Biochemist: This site mixes charged and polar side chains with hydrophobic ones, across helices and strands. How can an antibody bury the greasy parts while giving the polar groups partners to replace the water they lose?

Structural biologist: That is the problem posed by this ABM domain-containing protein from Methanobacterium. Every structure and binding outcome we discuss is a model's prediction, not a measurement.

Biochemist: The target sequence is: MEVITFVEGNVPISKIKEFESDYKNLKQNEKPEGMIASYLIQDADRKGRYIIETVWVSQEALDKMGNEQLEVVELFERSGIRPTIRAYNMVNNF

The starting antibody Fv is: VH: EVQLVESGGGLVQPGGSLRLSCAASGFTISRYNMHWVRQAPGKGLEWVASINVLFGLTSYADSVKGRFTISADTSKNTAYLQMNSLRAEDTAVYYCARGGSDKKKKYYYFGLDYWGQGTLVTVSS VL: DIQMTQSPSSLSASVGDRVTITCRASQSDSKLSVAWYQQKPGKAPKLLIYSTSNLQSGVPSRFSGSRSGTDFTLTISSLQPEDFATYYCQQDDGRYPLTFGQGTKVELK

Predicted complex (target, then binder):
């Protein structure tokens, strides 16, 4: 069963460009085993509110590759904020 | 120095409850997977439960699903095992253990690199 | 669900002997890997080998791990007095459930 993780934070406007660049640099490496996709998304109504959404083939893959997600958390922390973290099972999709 | 110290074991009647604690020092548990493994007297090792502490995601052995709950409190750097509806076959030494991390790769392996001393749980009338 | 069947259940050996313990997986799979532990009476297990062949820091080099097909092997090249203990294998590739072999007791002959 696929798992989706969300790491969310409000990035100060002055830090947005650096934050987006840091995400891009983090993702230039080979995709970890069991990661389907990673998205940097922004709240449509709140310019500084970002979510890094990551799709994993299984909870087992996420639990194995958890150090990669620590780097995602650290991206937000470099912008001076502590992100919120959530995970969900994908119980259905198209 | 990495240390894990279990506590909360003891004698309990069937159907009773206990909560085990695993106090960690020398590392931050939110950066690791944490595990409970038990060993019945004179028997081998049996995996019980695991938690991905960062995300709060858990996994359980079939023998304990619905009765046991693994959790973590990162502010206390402590993992827990809540054990409910205890049975005689749950009698064991319960070990807390840390999942290892590969220094050269950004992944965890599920070999358990540090273990606590264990805490005895006895379920008996 | 992968079962690990460990053999032998016990063995007797002398100091200096080469000792081999086998852990057989119930399925053939390229992702499968195994950890090995040593446990002495009244003590917690100690990790020796992780991911099939990687020696844990501080573990003597006489311990080694290898794989052939579904068989994983722990080898002690020259048994020392402190190596008399019970040894367990464990599936450590991150798939749940985490499964242990039933153990091998290594005794002084």
């Amino acid at each position: 069963m696929e798992v989706i993780t969300f790491v969310e934070g409000n990035v100060p406007i002055s830090k947005i460009k650096e934050f987006e660049s840091d995400y891009k640099n983090l993702k230039q490496n080979e995709k970890p085993e069991g990661m389907i996709a990673s998205y940097l998304i922004q709240d449509a109504d709140r310019k500084g509110r970002y979510i890094i959404e990551t799709v994993w083939v299984s909870q087992e893959a996420l639990d194995k590759m958890g150090n990669e997600q620590l780097e995602v958390v650290e991206l937000f922390e470099r912008s001076g904020i502590r992100p919120t973290i959530r995970a969900y099972n994908m119980v259905n999709n198209f | 120095e990495v240390q894990l110290v279990e506590s909360g074991g003891g004698l309990v009647q069937p159907g009773g409850s206990l909560r085990l604690s695993c106090a960690a020092s020398g590392f931050t548990i939110s950066r690791y997977n944490m595990h409970w493994v038990r060993q019945a007297p004179g028997k081998g090792l049996e995996w019980v439960a695991s938690i991905n502490v960062l995300f709060g995601l858990t996994s359980y052995a079939d023998s304990v699903k619905g009765r046991f709950t693994i959790s973590a409190d990162t502010s206390k750097n402590t993992a827990y095992l809540q054990m409910n509806s205890l049975r005689a076959e749950d009698t064991a030494v319960y070990y807390c253990a840390r999942g290892g991390s590969d220094k050269k790769k950004k992944y965890y392996y599920f070999g358990l690199d540090y273990w606590g001393q264990g805490t005895l749980v006895t379920v008996s009338s | 669900d992968i079962q690990m069947t460990q053999s032998p259940s016990s063995l007797s050996a002398s100091v200096g002997d080469r000792v081999t313990i086998t852990c057989r997986a119930s399925q053939s799979d390229s992702k499968l890997s195994v950890a090995w532990y040593q446990q002495k009476p009244g003590k917690a297990p100690k990790l020796l080998i992780y991911s099939t062949s990687n020696l844990q820091s501080g573990v003597p080099s006489r311990f080694s791990g290898s794989r052939s097909g579904t068989d994983f092997t722990l080898t002690i090249s020259s048994l020392q007095p402190e190596d008399f203990a019970t040894y367990y294998c464990q599936q450590d590739d991150g798939r749940y459930p985490l499964t242990f072999g039933q153990g091998t007791k290594v005794e002084l002959k």

Numbering runs sequentially along each chain, with H: marking the heavy chain, L: the light chain and no prefix the target. With this Fv as the reference, what do H:S30G, H:S59V and H:Y108F do together?

Structural biologist: The calculation favors this mutant, and it becomes the reference. In CDR-H3, H:F108 keeps the tyrosine's backbone hydrogen bond to K64 and lies against K64 and G66, though no longer N67. Glycine gives up a faint contact with L70, while H:V59 and its neighbor H:T58 lose their hydrogen bonds to Q59. Those losses don't explain the gain, and no single substitution can take the credit.

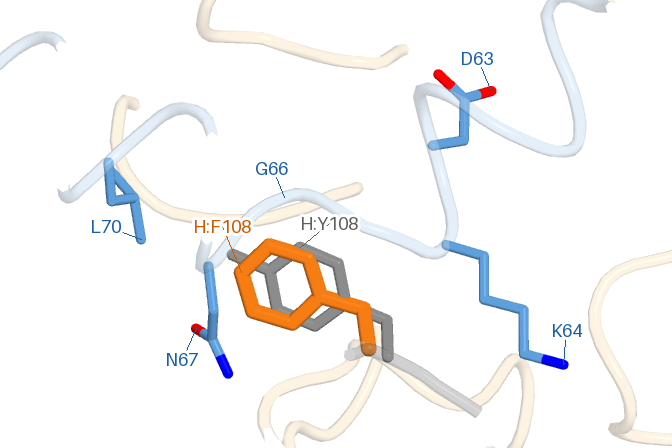
H:Y108F beside K64, G66 and N67, with the old side chain gray, the new one orange and target residues blue. Dashes in these pictures mark polar contacts in a single prediction; some don't hold up in repeat predictions, and the text doesn't count them.

Biochemist: What about L:D93S, in CDR-L3?

Structural biologist: It makes no appreciable difference to the prediction, so the reference stays. The aspartate only grazes K64 and the serine has no lasting contact, suggesting that the charge contributes little.

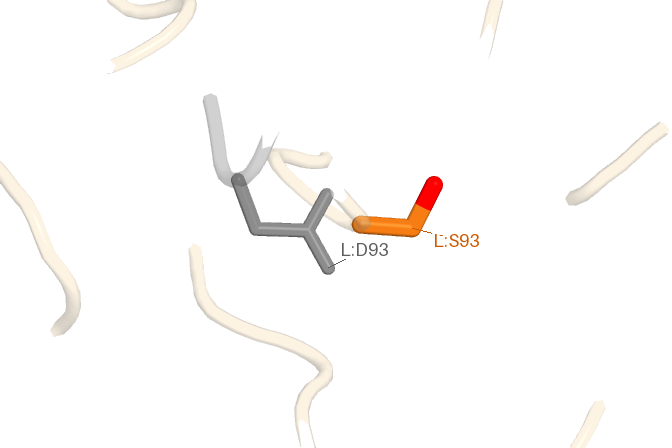
L:D93S, with no target residue near enough to draw.

Biochemist: And H:D102S with L:Y96G?

Structural biologist: That pair is expected to hurt badly, and the model cannot place the antibody reliably. H:D102 only brushed N67, but L:Y96 rested against E60 and hydrogen-bonded to both E60 and D63. Losing the tyrosine is the likelier cause, although the pair doesn't separate the effects.

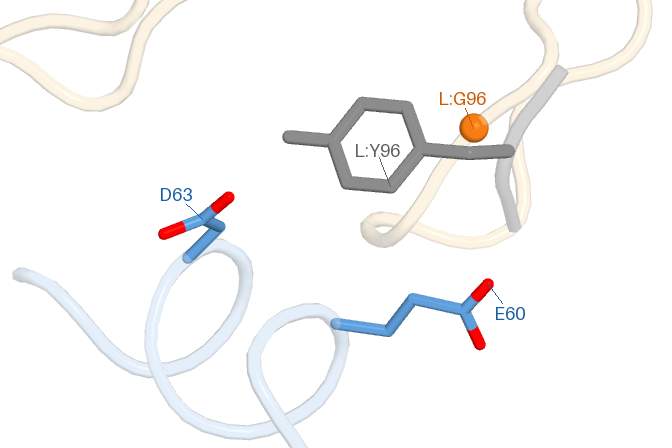
L:Y96G overlaid on the reference pose, near E60 and D63.

Biochemist: How does L:D93V fare?

Structural biologist: It is expected to help, and we carry it forward. The valine itself makes no persistent target contact. Elsewhere, H:F110 gains contact with E60 and H:L54 leaves V73. The benefit may be indirect, perhaps through the shape of the loop.

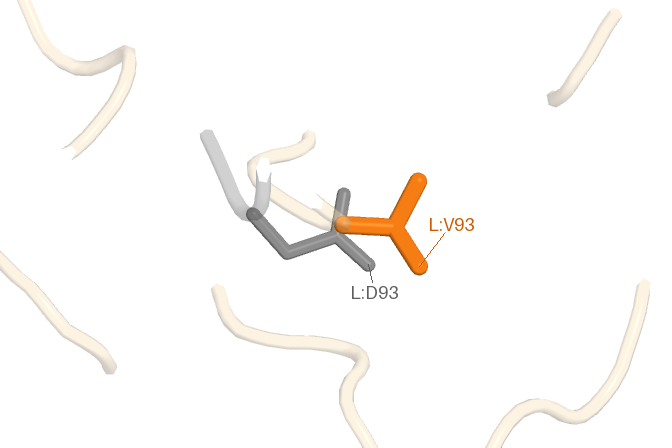
L:D93V with the old binder overlaid on the new pose and no target residue within drawing range.

Biochemist: Suppose we combine H:N33P, H:S101R and H:F108L.

Structural biologist: The calculation strongly disfavors that, and no dependable pose emerges. H:N33 in CDR-H1 lay against D63 and hydrogen-bonded to its backbone, which proline cannot do in the same way. Leucine replaces the flat ring over K64 and G66, and arginine adds bulk where serine just reached N67. Any of these could be responsible.

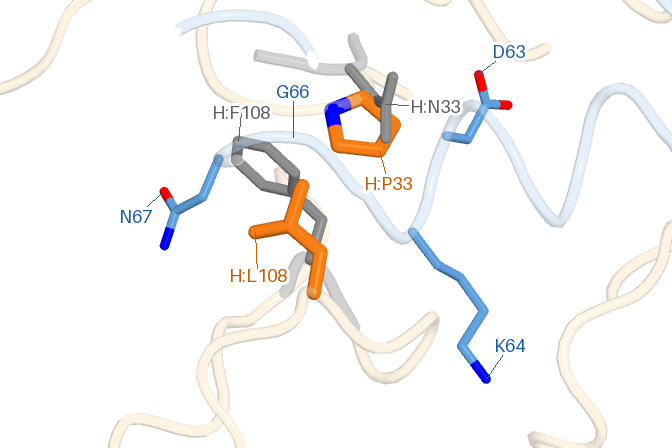
H:F108L and H:N33P near D63, K64, G66 and N67.

Biochemist: What happens with H:R31Y and L:V93S?

Structural biologist: They are expected to hurt, so neither is kept. The tyrosine meets L70 as the arginine did, and neither residue at L:93 holds a target contact, so the contacts offer no explanation. Since serine earlier only matched aspartate, giving up the valine may account for the decline.

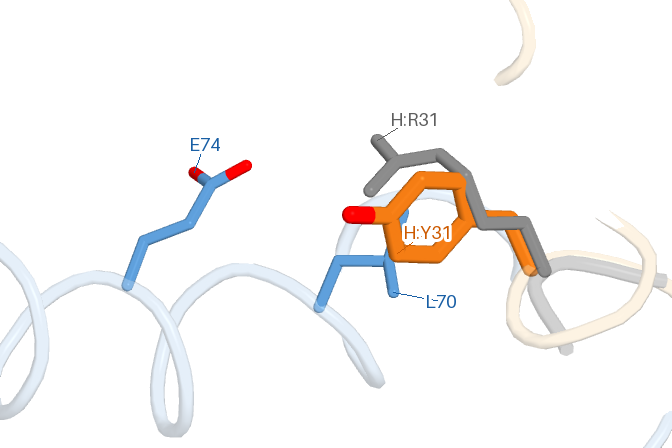
H:R31Y beside L70 and E74.

Biochemist: And L:R95K, in CDR-L3?

Structural biologist: The predicted outcome is essentially unchanged, and the reference stands. Both long, positively charged side chains lie against E60, so arginine's guanidinium seems dispensable. H:L54 picks up Q69 and V73 without evident benefit.

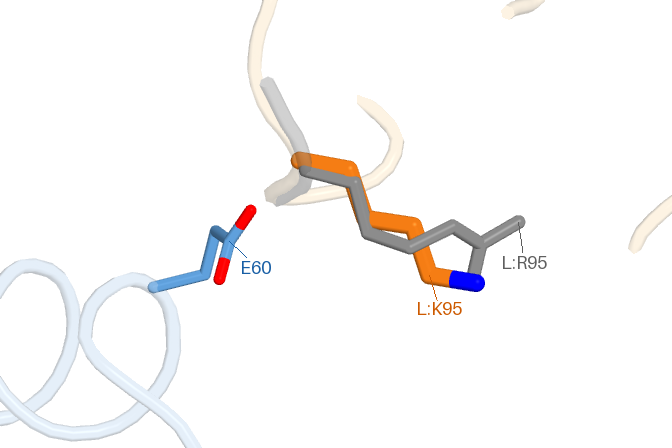
L:R95K next to E60.

Biochemist: What does L:Y96P do?

Structural biologist: It is heavily disfavored, leaving the model unsure where the antibody sits. This time the tyrosine is replaced alone. Like glycine, proline offers neither an aromatic ring against E60 nor a hydroxyl for D63, and both alter the backbone's freedom. I infer that the tyrosine anchors this acidic patch, through its side chain, its backbone geometry or both.

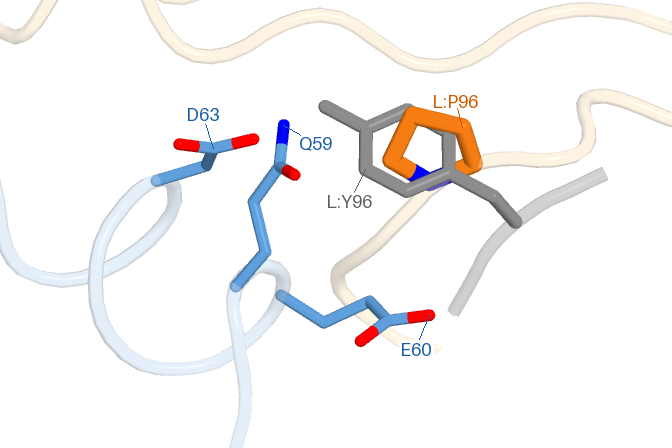
L:Y96P overlaid on the reference pose, near Q59, E60 and D63.

Biochemist: How about H:Y32P, in CDR-H1?

Structural biologist: The calculation disfavors it by a wide margin. Neither residue makes sustained contact with the target, but next door H:N33 shifts its hydrogen bond from the backbone of D63 to the side chain. H:N52 also stops resting against D63, and H:Y107 against K64. Proline probably reshapes the loop, at a cost among these particular neighbors.

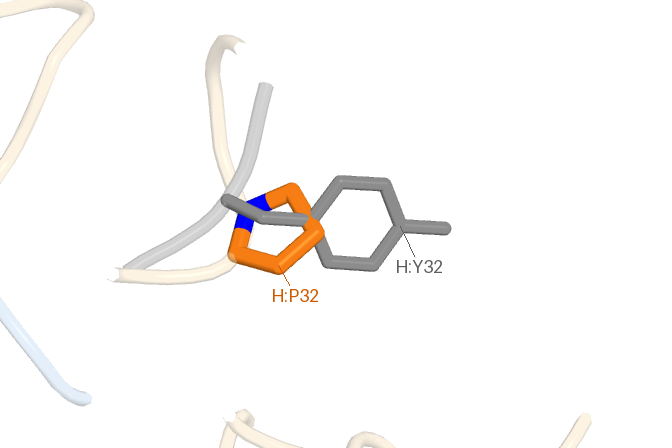
H:Y32P, with no target residue close enough to show.

Biochemist: And the reversion H:F108Y?

Structural biologist: That comes out neutral, so phenylalanine stays. Either ring covers K64 and G66 with the backbone hydrogen bond intact, and H:L54 gains contact with Q69. The hydroxyl appears unimportant, which hints that the first mutant's gain came from its other substitutions.

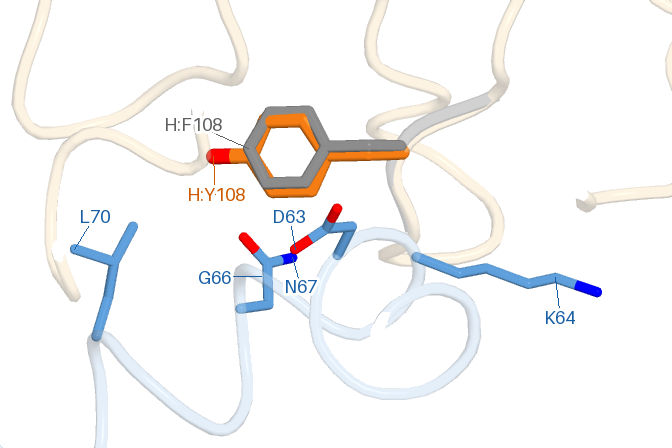
H:F108Y alongside K64, G66 and N67.

Biochemist: What if H:Y32P is paired with L:V93S?

Structural biologist: A large penalty is predicted, and we keep the reference. H:N33 again switches to the side chain of D63, and H:Y107 again leaves K64. The serine skims K64, while H:F110 loses the E60 contact that arrived with valine. Proline alone was already costly, so the serine's share is unclear.

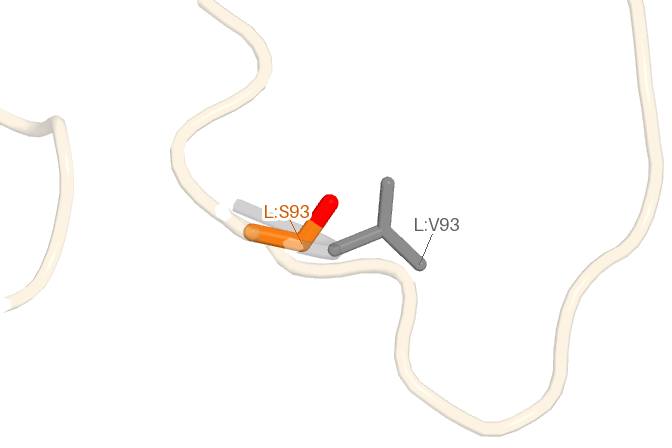
L:V93S, shown with no target residue in range.

Biochemist: Take H:N33V, H:F55Y and H:S101D together.

Structural biologist: This mutant is strongly disfavored and adopts a different pose. In CDR-H2, H:F55 nestled among T5, L62, Q69, I85 and A87. The tyrosine instead meets V73, P83 and I85, hydrogen-bonding to the backbone of P83. H:V33 abandons D63 and only brushes E74, and H:D101 loses the serine's faint touch on N67. A hydroxyl may suit that largely nonpolar pocket poorly, but losing the asparagine could equally explain the move.

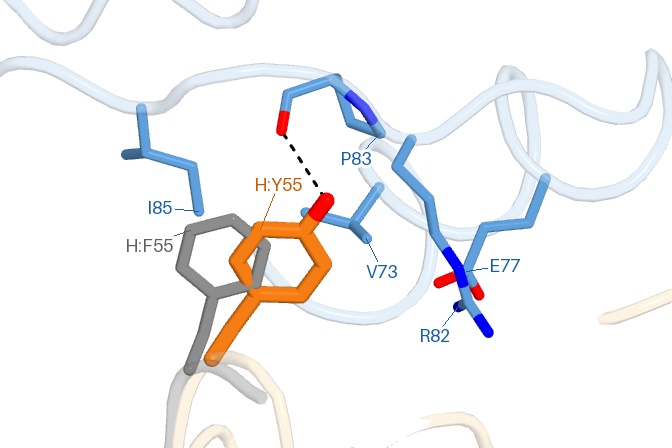
H:F55Y near V73, P83 and I85, with the old binder overlaid on the new pose.

Biochemist: What about H:L57Y, also in CDR-H2?

Structural biologist: It is expected to hurt considerably. Leucine touches Q59 and A87. Tyrosine keeps these, adds V3, L62 and N89, and hydrogen-bonds to N89. The contacts therefore don't explain the result, though the larger ring may crowd the site. More contact need not mean better predicted binding.

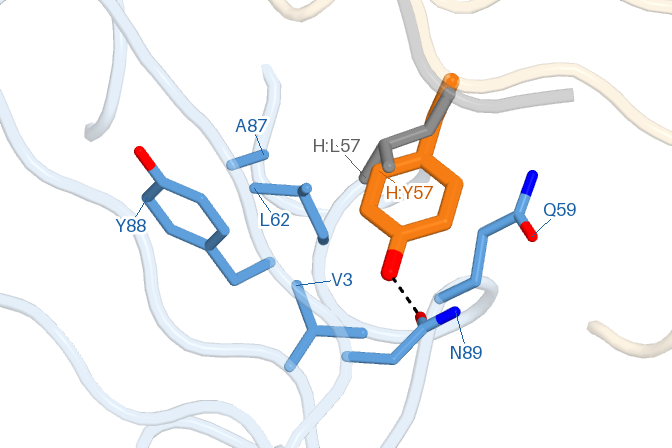
H:L57Y among V3, Q59, L62, A87 and N89.

Biochemist: And H:N33S with H:F110E?

Structural biologist: The calculation weighs heavily against them and finds no trustworthy placement. Serine may be too short to reach D63 as asparagine does. H:F110 in CDR-H3 lay across E60, D63 and K64, so glutamate would put negative charge beside acidic residues. Repulsion is plausible, but neither substitution is isolated.

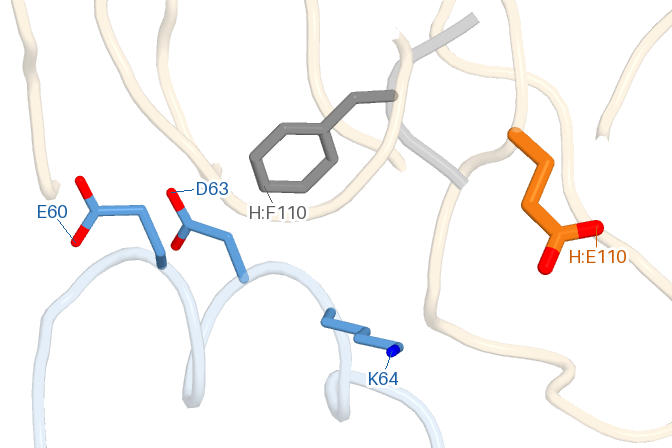
H:F110E overlaid on the reference pose, beside E60, D63 and K64.

Biochemist: What comes of H:R31Y with H:Y32P?

Structural biologist: Together they are favored, and this mutant becomes the reference. Where arginine met only L70, H:Y31 now lies against D63, G66 and L70 and hydrogen-bonds to the backbone of L62. H:K106 gains a backbone hydrogen bond to N67. As before, H:P32 stays off the target, H:N33 switches to the side chain of D63, and H:N52 loses its packing there. H:Y107 keeps K64 but releases M65. Tyrosine had no such reach without proline, so I infer that the reshaped loop steers the ring into place, which repays proline's cost.

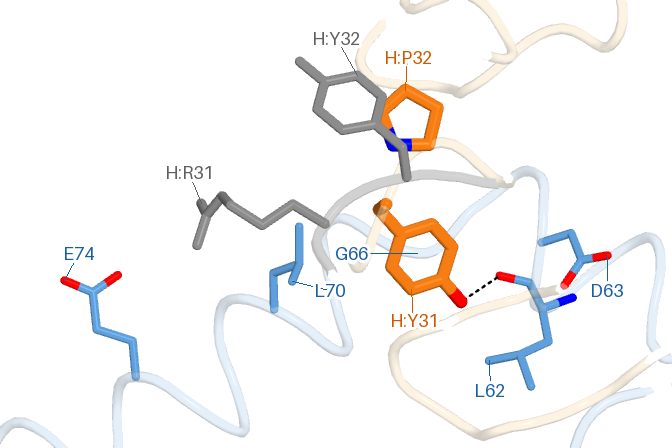
H:R31Y and H:Y32P near L62, D63, G66 and L70.

Biochemist: Which design is best overall?

Structural biologist: That one, which is strongly favored over the start and has a confidently predicted interface. It carries H:S30G, H:R31Y, H:Y32P, H:S59V, H:Y108F and L:D93V.

Its sequence is: VH: EVQLVESGGGLVQPGGSLRLSCAASGFTIGYPNMHWVRQAPGKGLEWVASINVLFGLTVYADSVKGRFTISADTSKNTAYLQMNSLRAEDTAVYYCARGGSDKKKKYFYFGLDYWGQGTLVTVSS VL: DIQMTQSPSSLSASVGDRVTITCRASQSDSKLSVAWYQQKPGKAPKLLIYSTSNLQSGVPSRFSGSRSGTDFTLTISSLQPEDFATYYCQQDVGRYPLTFGQGTKVELK

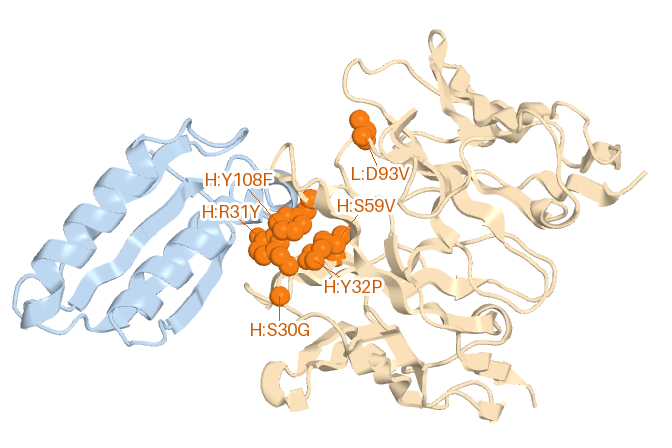
The whole final complex, with the target pale blue, the binder pale orange and side chains that differ from the start as orange spheres.

Biochemist: So what does this target want from a binder?

Structural biologist: The predictions favor neutral hydrogen-bond donors and aromatic rings around E60 and D63. H:N33, H:N52 and L:Y96 bond to D63, with H:F110 alongside, although only L:Y96 among these was changed alone. H:Y107 and either phenylalanine or tyrosine at H:108 cover K64, and L:K31 forms a salt bridge with E33. Toward the strands, the preferred design keeps hydrophobic H:L54, H:F55 and H:L57 against I85 and A87.

The calculation also favors valine at L:93, accepts arginine or lysine at L:95, and rewards H:Y31 and H:P32 as a pair. It argues against that proline without its tyrosine, against tyrosine at H:57, and against glycine or proline at L:96. Less certainly, because they came with other substitutions, it discourages replacing H:N33, adding a hydroxyl at H:55, putting leucine at H:108 or placing an acid at H:110.